# Side-chain swaps at a nanobody interface with Gar1

The target was the H/ACA RNA-protein complex protein Gar1 from a Candidatus Bathyarchaeota archaeon: MVTRKGGSIKKGSQVGTVSHISRSSGNLILESSRNAKIGETVFDYKGKRVGVVFDVFGPVNKPYASVRTRIKKPEHLIGAELYSGRGKSRT

The starting binder was a 121-residue nanobody (VHH): QVQLQESGGGLVQAGGSLRLSCTYSGQTSSIFALGWFRQAPGKERETVATIMDDGGYIQYADAVKGRFTISRDNAKDTVYLEMNSLKPEDTAVYYCASRKEGGGFGYWDNWGQGTQVTVSS

Structure prediction before any mutation:
């Protein structure tokens, strides 16, 4: 992937897209979370650490995930794709 | 602790409709999701429908899609299951359940006593 260097494509697998903030916990709720694993650190497309997967739930074949985050005003993340953070270094 | 109480079950003809209600109380701020489950005689309990604490992220079992609707009214601390186009195969005890966040797949920590639904041909 030489022509597309840096950014979200190189940050590991997409874990899911932030749909909303849980009313009960304040955690991010992700949909399309086929690769989410409890305890995994997740990042935004710029490589900034967002938080850690706290729960996975819903249908086994199309799970949702929750992410515990310390980001202030996490509402700005709604709609963002989050990644496992295991991207390749650029050389 | 969360307490759950179902109502609205009964006998109905095939093709008919019923609305189940489940009132929840207690530590309701810990509710992350609510769901309806059913168990027919001789079968394992199965998921029917689930809904998140904000009213979204609804899922349905394939067997009930398009016929059943889960909904929630937080002002009344109640979750509903609207059941339409009922079939004899829908005959079961229906349970309401809630879960807290962090338990992983299949985790439901509070259950109602169940309400019988019987669909006759």
């Amino acid at each position: 992937m030489v022509t597309r260097k840096g950014g979200s494509i190189k940050k590991g697998s997409q874990v899911g897209t932030v749909s909303h903030i849980s009313r009960s916990s304040g955690n991010l709720i992700l949909e399309s979370s086929r690769n989410a694993k409890i305890g995994e650190t997740v990042f935004d497309y710029k490589g900034k650490r967002v938080g850690v997967v706290f729960d996975v739930f819903g249908p086994v074949n199309k799970p949702y995930a929750s992410v515990r985050t310390r980001i202030k005003k996490p509402e700005h993340l709604i709609g963002a794709e989050l990644y496992s953070g295991r991207g390749k270094s650029r050389t | 602790q969360v307490q759950l109480q179902e109502s609205g079950g009964g006998l109905v003809q095939a093709g008919g409709s019923l609305r189940l209600s489940c009132t929840y109380s207690g530590q309701t701020s810990s509710i992350f999701a609510l769901g309806w489950f059913r168990q027919a005689p001789g079968k394992e309990r199965e998921t029917v429908a689930t809904i998140m604490d904000d009213g979204g992220y609804i899922q349905y079992a394939d067997a009930v899609k398009g016929r059943f609707t889960i909904s929630r009214d937080n002002a009344k601390d109640t979750v509903y299951l609207e059941m339409n186009s009922l079939k004899p195969e829908d005959t079961a005890v229906y349970y309401c359940a809630s879960r807290k966040e962090g338990g992983g797949f299949g985790y439901w920590d509070n259950w109602g006593q169940g309400t019988q639904v019987t669909v006759s041909s």

The site comprised Gar1 strand residues S19, H20, N27, I29, E31, F54 to F57, Y64 and S66, and loop residues S24, S25, I38, G58 to V60 and P63. The binder's CDR1 and CDR2 loops met the region around Gar1 H20, I29 and F57, while CDR3 lay along Gar1 F54 to F57. Numbering is sequential along each chain and follows no antibody scheme.

All structures and changes in binding were computed, and none was measured. In each trial, a script made one or two swaps in the template, meaning the best design up to that point. Swaps always refer to binder residues.

## CDR1 and CDR2 at Gar1 H20, I29 and F57

Trial 1 set F32W with D54E against the template, and the predicted advantage went to the template. Binder F32 had rested on Gar1 I29 and F57, and binder D54 had hydrogen-bonded to Gar1 H20. The variant could not be placed reliably, so its contacts were unknown. Both swaps added size while keeping the general chemistry, which suggested a close fit at one position or both.

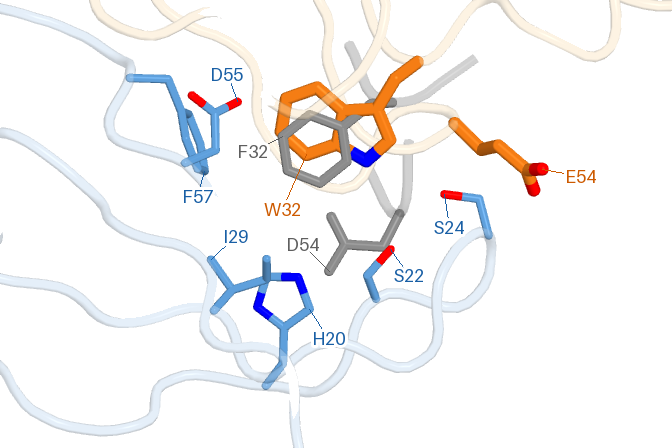
F32W and D54E near Gar1 H20, I29 and F57, with old side chains in gray, new ones in orange and target residues in blue. The close-ups each come from a single predicted structure, whose polar contacts are dashed; the discussion ignores those that don't recur across predictions.

Trial 2 examined D54N, and predicted binding was about level with the template, which was kept. The hydrogen bond to Gar1 H20 gave way to simple packing, and binder Y57 lost its packing against Gar1 I29 and E31. The negative charge at binder position 54 thus appeared dispensable.

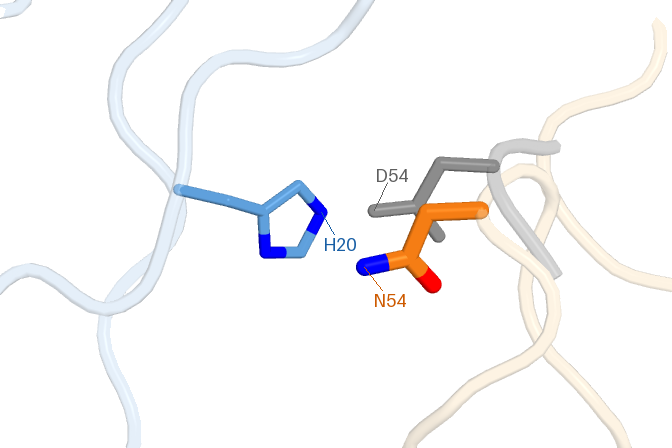
D54N beside Gar1 H20.

Trial 3 combined M52W and R99N, and the computed verdict was destabilizing for binding. Binder M52 had lain against Gar1 I29 and F57, while binder R99 had formed a salt bridge with Gar1 D55. No dependable pose emerged. Tryptophan may have crowded the hydrophobic patch, and a short, neutral asparagine could not supply the ion pair, but the two effects were not separated.

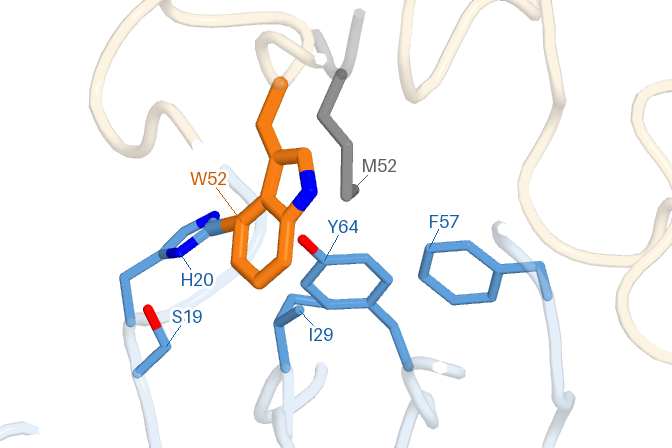
M52W with Gar1 H20, I29, F57 and Y64.

## The loops around Gar1 D55 and S24

In trial 4, the model suggested that R99Y with G103T hindered recognition of Gar1. The swaps removed the charge paired with Gar1 D55 and put a β-branched residue in place of a glycine that had only grazed that aspartate. The variant's placement was uncertain, and either the lost charge or a stiffer loop could have been responsible.

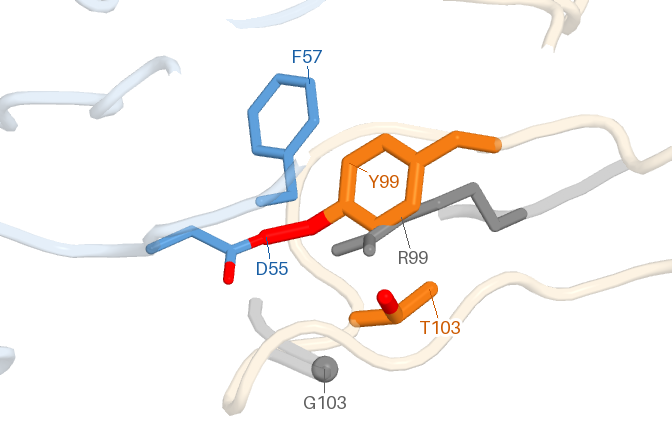
R99Y and G103T near Gar1 D55 and F57.

Once G104D was made in trial 5, the predicted interaction was undermined. Binder G104 had hydrogen-bonded through its backbone to Gar1 D55, whereas the variant had no well-defined pose. Repulsion between the aspartates was one possible cause. Another was the loss of glycine itself, which fits spaces and backbone angles that other residues cannot.

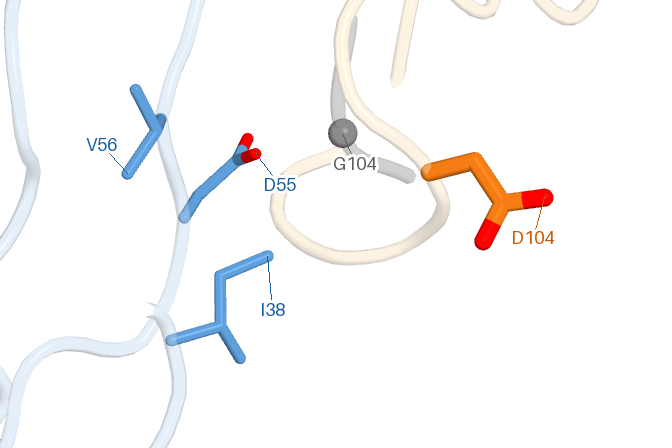
G104D with Gar1 I38, D55 and V56.

Trial 6 compared F32N plus G103Y with the template, and the prediction favored the template. A small polar amide replaced the ring that had covered Gar1 I29 and F57, and a bulky ring replaced the glycine at the edge of Gar1 D55. Lost hydrophobic packing and crowding in CDR3 were both plausible, although the new contacts could not be established.

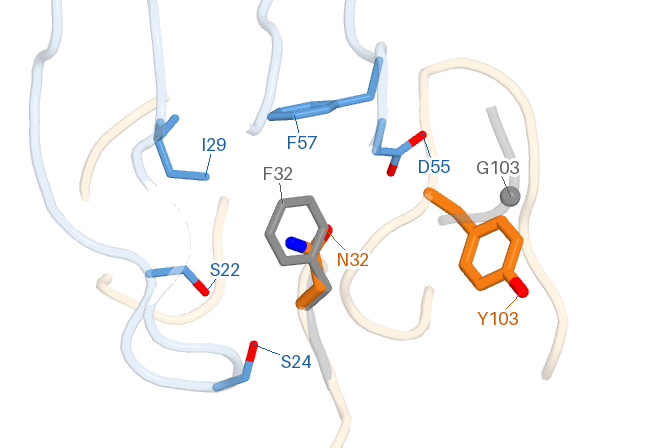
F32N and G103Y laid onto the earlier design's pose, near Gar1 I29, D55 and F57.

Trial 7 examined D53N with G103L, and the result was a predicted gain over the template. Binder D53 had hydrogen-bonded to Gar1 S24, but N53 held no consistent contact in this model. Binder L103, like the glycine before it, only brushed Gar1 D55. The contacts did not explain the gain, and neither swap could be credited alone. Both were carried into the new template.

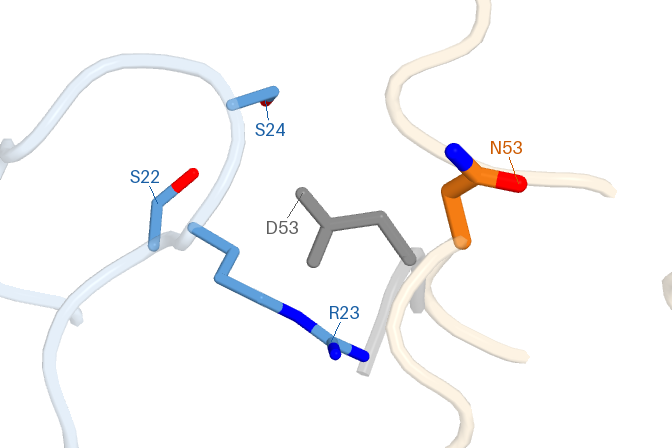
D53N beside Gar1 S22, R23 and S24.

Trial 8 introduced G104Y, which was computed to be strongly destabilizing for binding. The glycine's backbone had bonded to Gar1 D55, and with tyrosine there the binder could not be positioned with confidence. Since tyrosine is uncharged, repulsion could not account for both this loss and the one with aspartate.

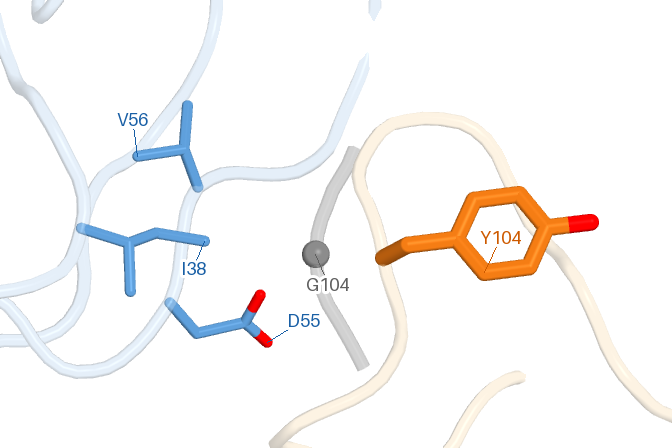
G104Y with Gar1 I38, D55 and V56.

For trial 9, the model suggested that G104M greatly hindered recognition. Methionine is flexible and unbranched, yet it too left the pose unresolved. Acidic, aromatic and aliphatic replacements had all fared worse, suggesting that the backbone's approach to Gar1 D55 left little room for a side chain or required a conformation suited to glycine.

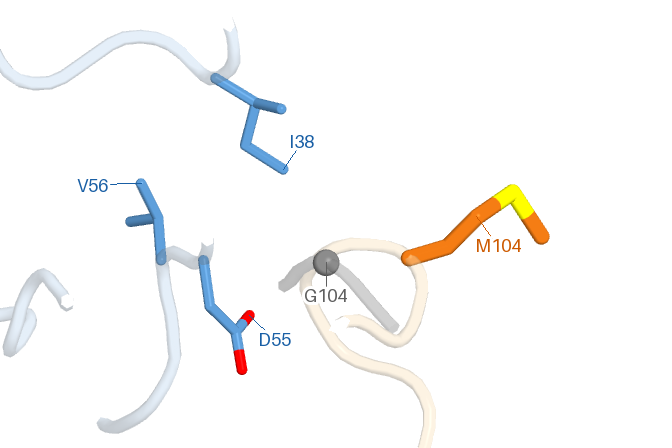
G104M near Gar1 I38, D55 and V56.

## CDR2 beside Gar1 S19 and H20

Once G56R was made in trial 10, the predicted interaction was strengthened. Binder G56 had made no lasting contact, whereas R56 lay against Gar1 H20. Arginine's long chain and flat guanidinium group can both pack against a histidine ring. This addition apparently outweighed the packing lost between binder F32 and Gar1 I29, binder Y57 and Gar1 S19, and binder Q59 and Gar1 Y64. G56R joined the template.

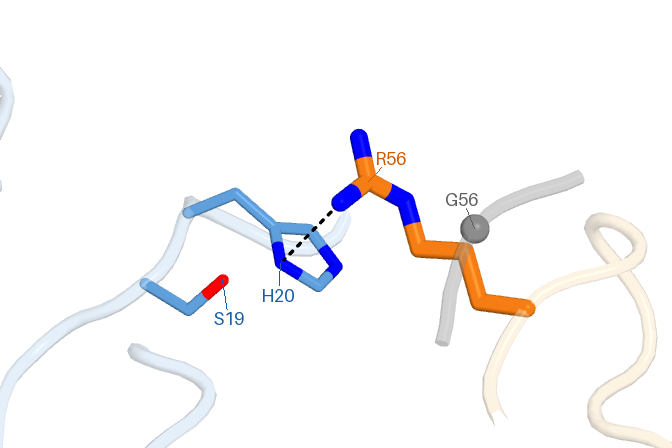
G56R beside Gar1 S19 and H20.

## CDR3 along the Gar1 F54 to F57 strand

Trial 11 set G102S with F105R against the template, which held a large predicted advantage. The backbone of binder G102 had bonded to Gar1 D55. Binder F105 had shared a main-chain hydrogen bond with Gar1 V56 and nestled against Gar1 V56, F57 and P63. The variant gave no trustworthy pose. A charged side chain may have suited that nonpolar surface poorly, or serine may have distorted the loop.

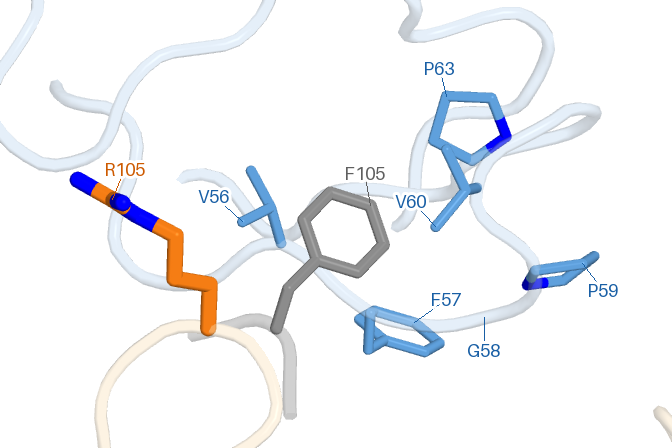
F105R laid onto the earlier design's pose, with Gar1 V56, F57, V60 and P63.

Trial 12 examined L103W, and the result was a large loss in predicted binding. The leucine had made only glancing contact with Gar1 I38 and D55, and the tryptophan's contacts could not be determined. A rigid indole was probably too bulky for the space or for the loop's shape, even at this peripheral position.

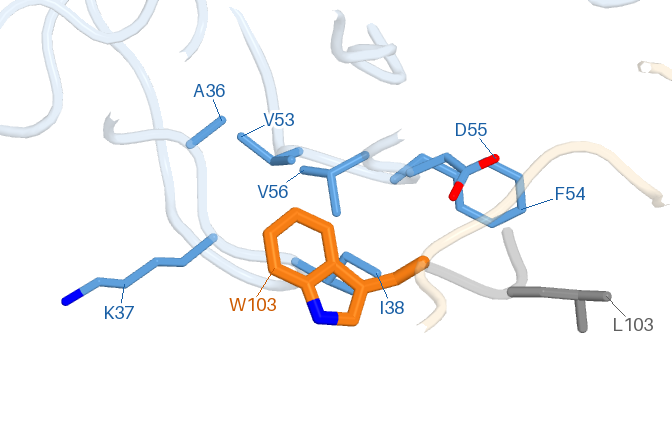
L103W laid onto the earlier design's pose, near Gar1 K37, I38, F54 and D55.

Trial 13 paired Q59N with E101Y, and the computed verdict was strongly destabilizing for binding. Binder Q59 had leaned on Gar1 P59. Binder E101 had hydrogen-bonded to Gar1 S25, N27 and S66 while packing against Gar1 F54 and D55. No reliable complex was obtained. A carboxylate can accept hydrogen bonds from several donors at once, which tyrosine was unlikely to reproduce, though shortening binder Q59 may also have mattered.

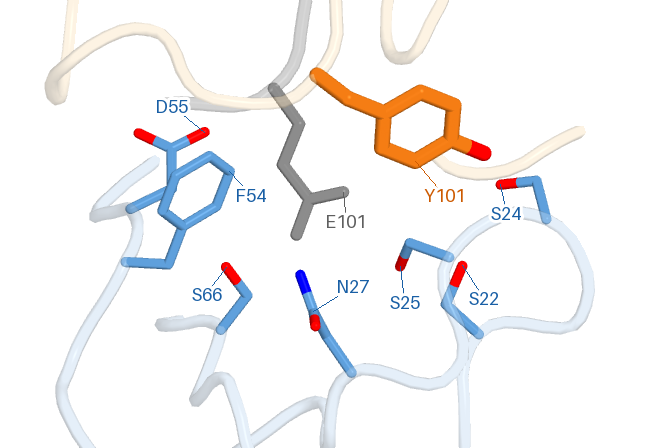
E101Y laid onto the earlier design's pose, among Gar1 S25, N27, F54, D55 and S66.

In trial 14, the model suggested that R56Q with E101Y severely hindered recognition. The swaps removed the arginine on Gar1 H20 and the glutamate in the polar cluster, and the pose was again uncertain. E101Y was the common suspect in this trial and the previous one, but it was never tested alone.

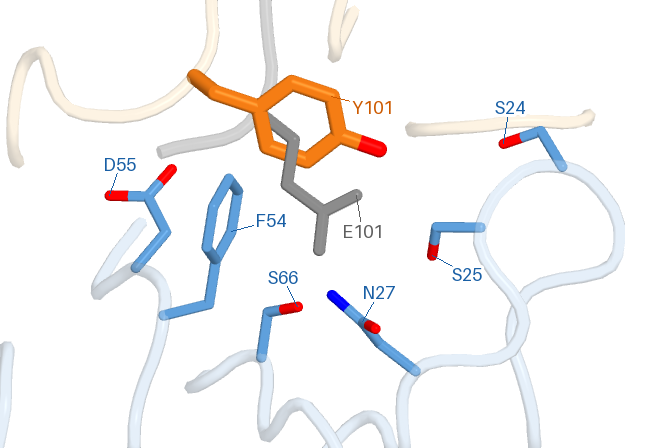
E101Y with Gar1 S25, N27, F54, D55 and S66.

## CDR1 and CDR2 at Gar1 F57 and H20

Once A33L and D54N were made in trial 15, the predicted interaction was greatly strengthened. Binder A33 had lacked a stable contact, and the longer leucine reached the ring of Gar1 F57. Binder D54 by then only skimmed Gar1 H20, whereas N54 hydrogen-bonded to it. Packing also appeared between binder F32 and Gar1 I29, binder Y57 and Gar1 F57, and binder F105 and Gar1 V60, although F105 lost its main-chain bond to Gar1 V56.

Fuller coverage of the hydrophobic patch was a plausible source of the gain. D54N alone had made little difference in trial 2, but its CDR2 neighbors had since changed, so the credit could not go to leucine alone. Both swaps entered the template.

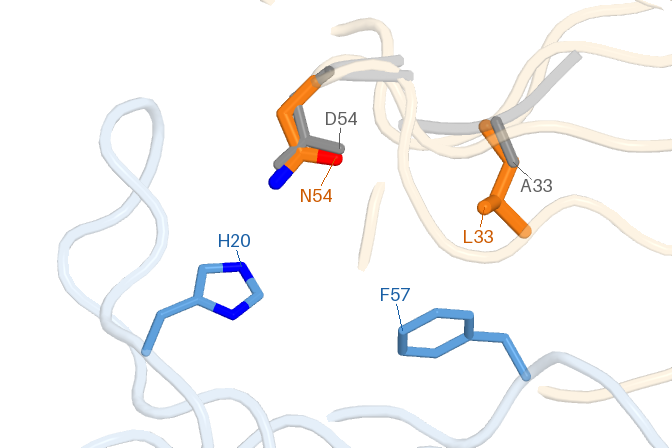
A33L and D54N with Gar1 F57 and H20.

## CDR3 at Gar1 D55 and V56

Trial 16 compared F105L with the template, and the prediction was roughly a tie. The phenylalanine had touched Gar1 V56, F57, V60 and P63. Leucine kept only V56 and F57 but restored the main-chain bond to V56, and binder R99 gained a hydrogen bond to that same residue's backbone. These bonds may have offset the reduced packing. The template retained F105.

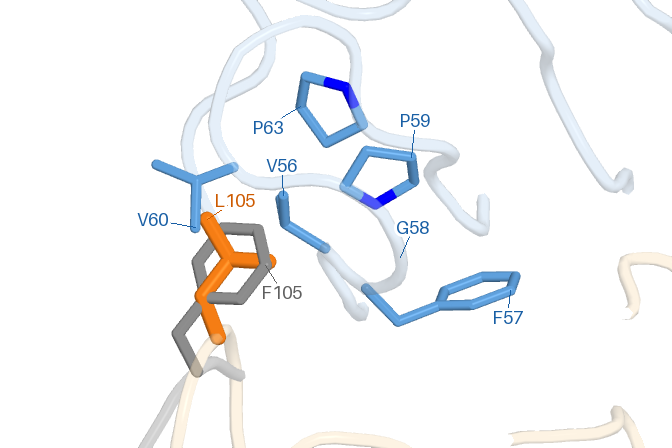
F105L with Gar1 V56, F57, V60 and P63.

Trial 17 examined G104R, and the result was a predicted loss relative to the template. The backbone hydrogen bond to Gar1 D55 disappeared, the arginine found no steady partner, and binder F105 lost its packing on Gar1 P63. Even a charge complementary to Gar1 D55 did not substitute for glycine, which supported a geometric explanation.

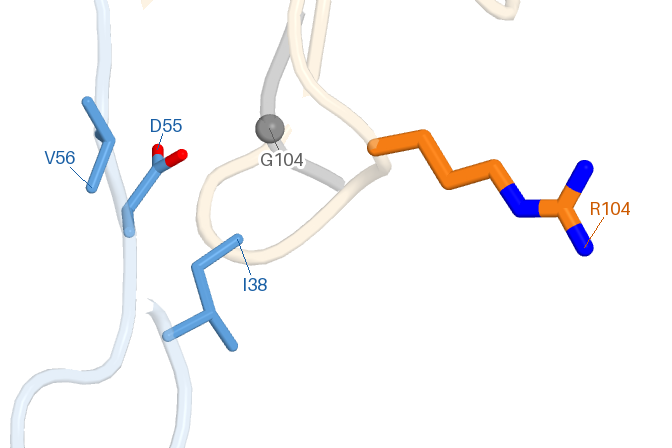
G104R near Gar1 I38, D55 and V56.

## The interface as a whole

The best design came from trial 15 and carried A33L, D53N, D54N, G56R and G103L: QVQLQESGGGLVQAGGSLRLSCTYSGQTSSIFLLGWFRQAPGKERETVATIMNNGRYIQYADAVKGRFTISRDNAKDTVYLEMNSLKPEDTAVYYCASRKEGLGFGYWDNWGQGTQVTVSS

Its predicted binding was far better than that of the starting nanobody, and its interface was modelled with confidence. In this final model, binder N53 hydrogen-bonded to Gar1 S24, a contact absent when that swap was introduced. Binder N54 and R56 both hydrogen-bonded to Gar1 H20.

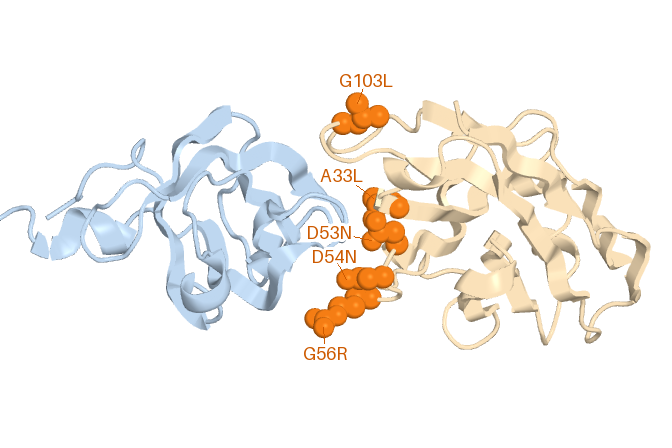
The whole final complex, with Gar1 in pale blue, the binder in pale orange and side chains that differ from the start as orange spheres.

The predictions favored hydrophobic cover over Gar1 I29 and F57, supplied by binder F32, L33, M52 and Y57. Around that patch they favored hydrogen-bonding side chains: amides at binder positions 53 and 54, arginine at 56, and the tyrosine at 57, which bonded to Gar1 S19 and E31.

In CDR3, the favored arrangement surrounded Gar1 D55 with the positive charge of binder R99 and the backbones of G102 and G104, while binder E101 engaged Gar1 S25, N27 and S66. Leucine was accommodated at binder position 103, and either phenylalanine or leucine served at 105.

Single swaps argued most clearly against a side chain at binder position 104 and against tryptophan at 103. Less certainly, because these changes came only in pairs, the predictions disfavored tryptophan at 32 or 52, polar or charged residues at 32 or 105, and replacement of R99, E101 or G102.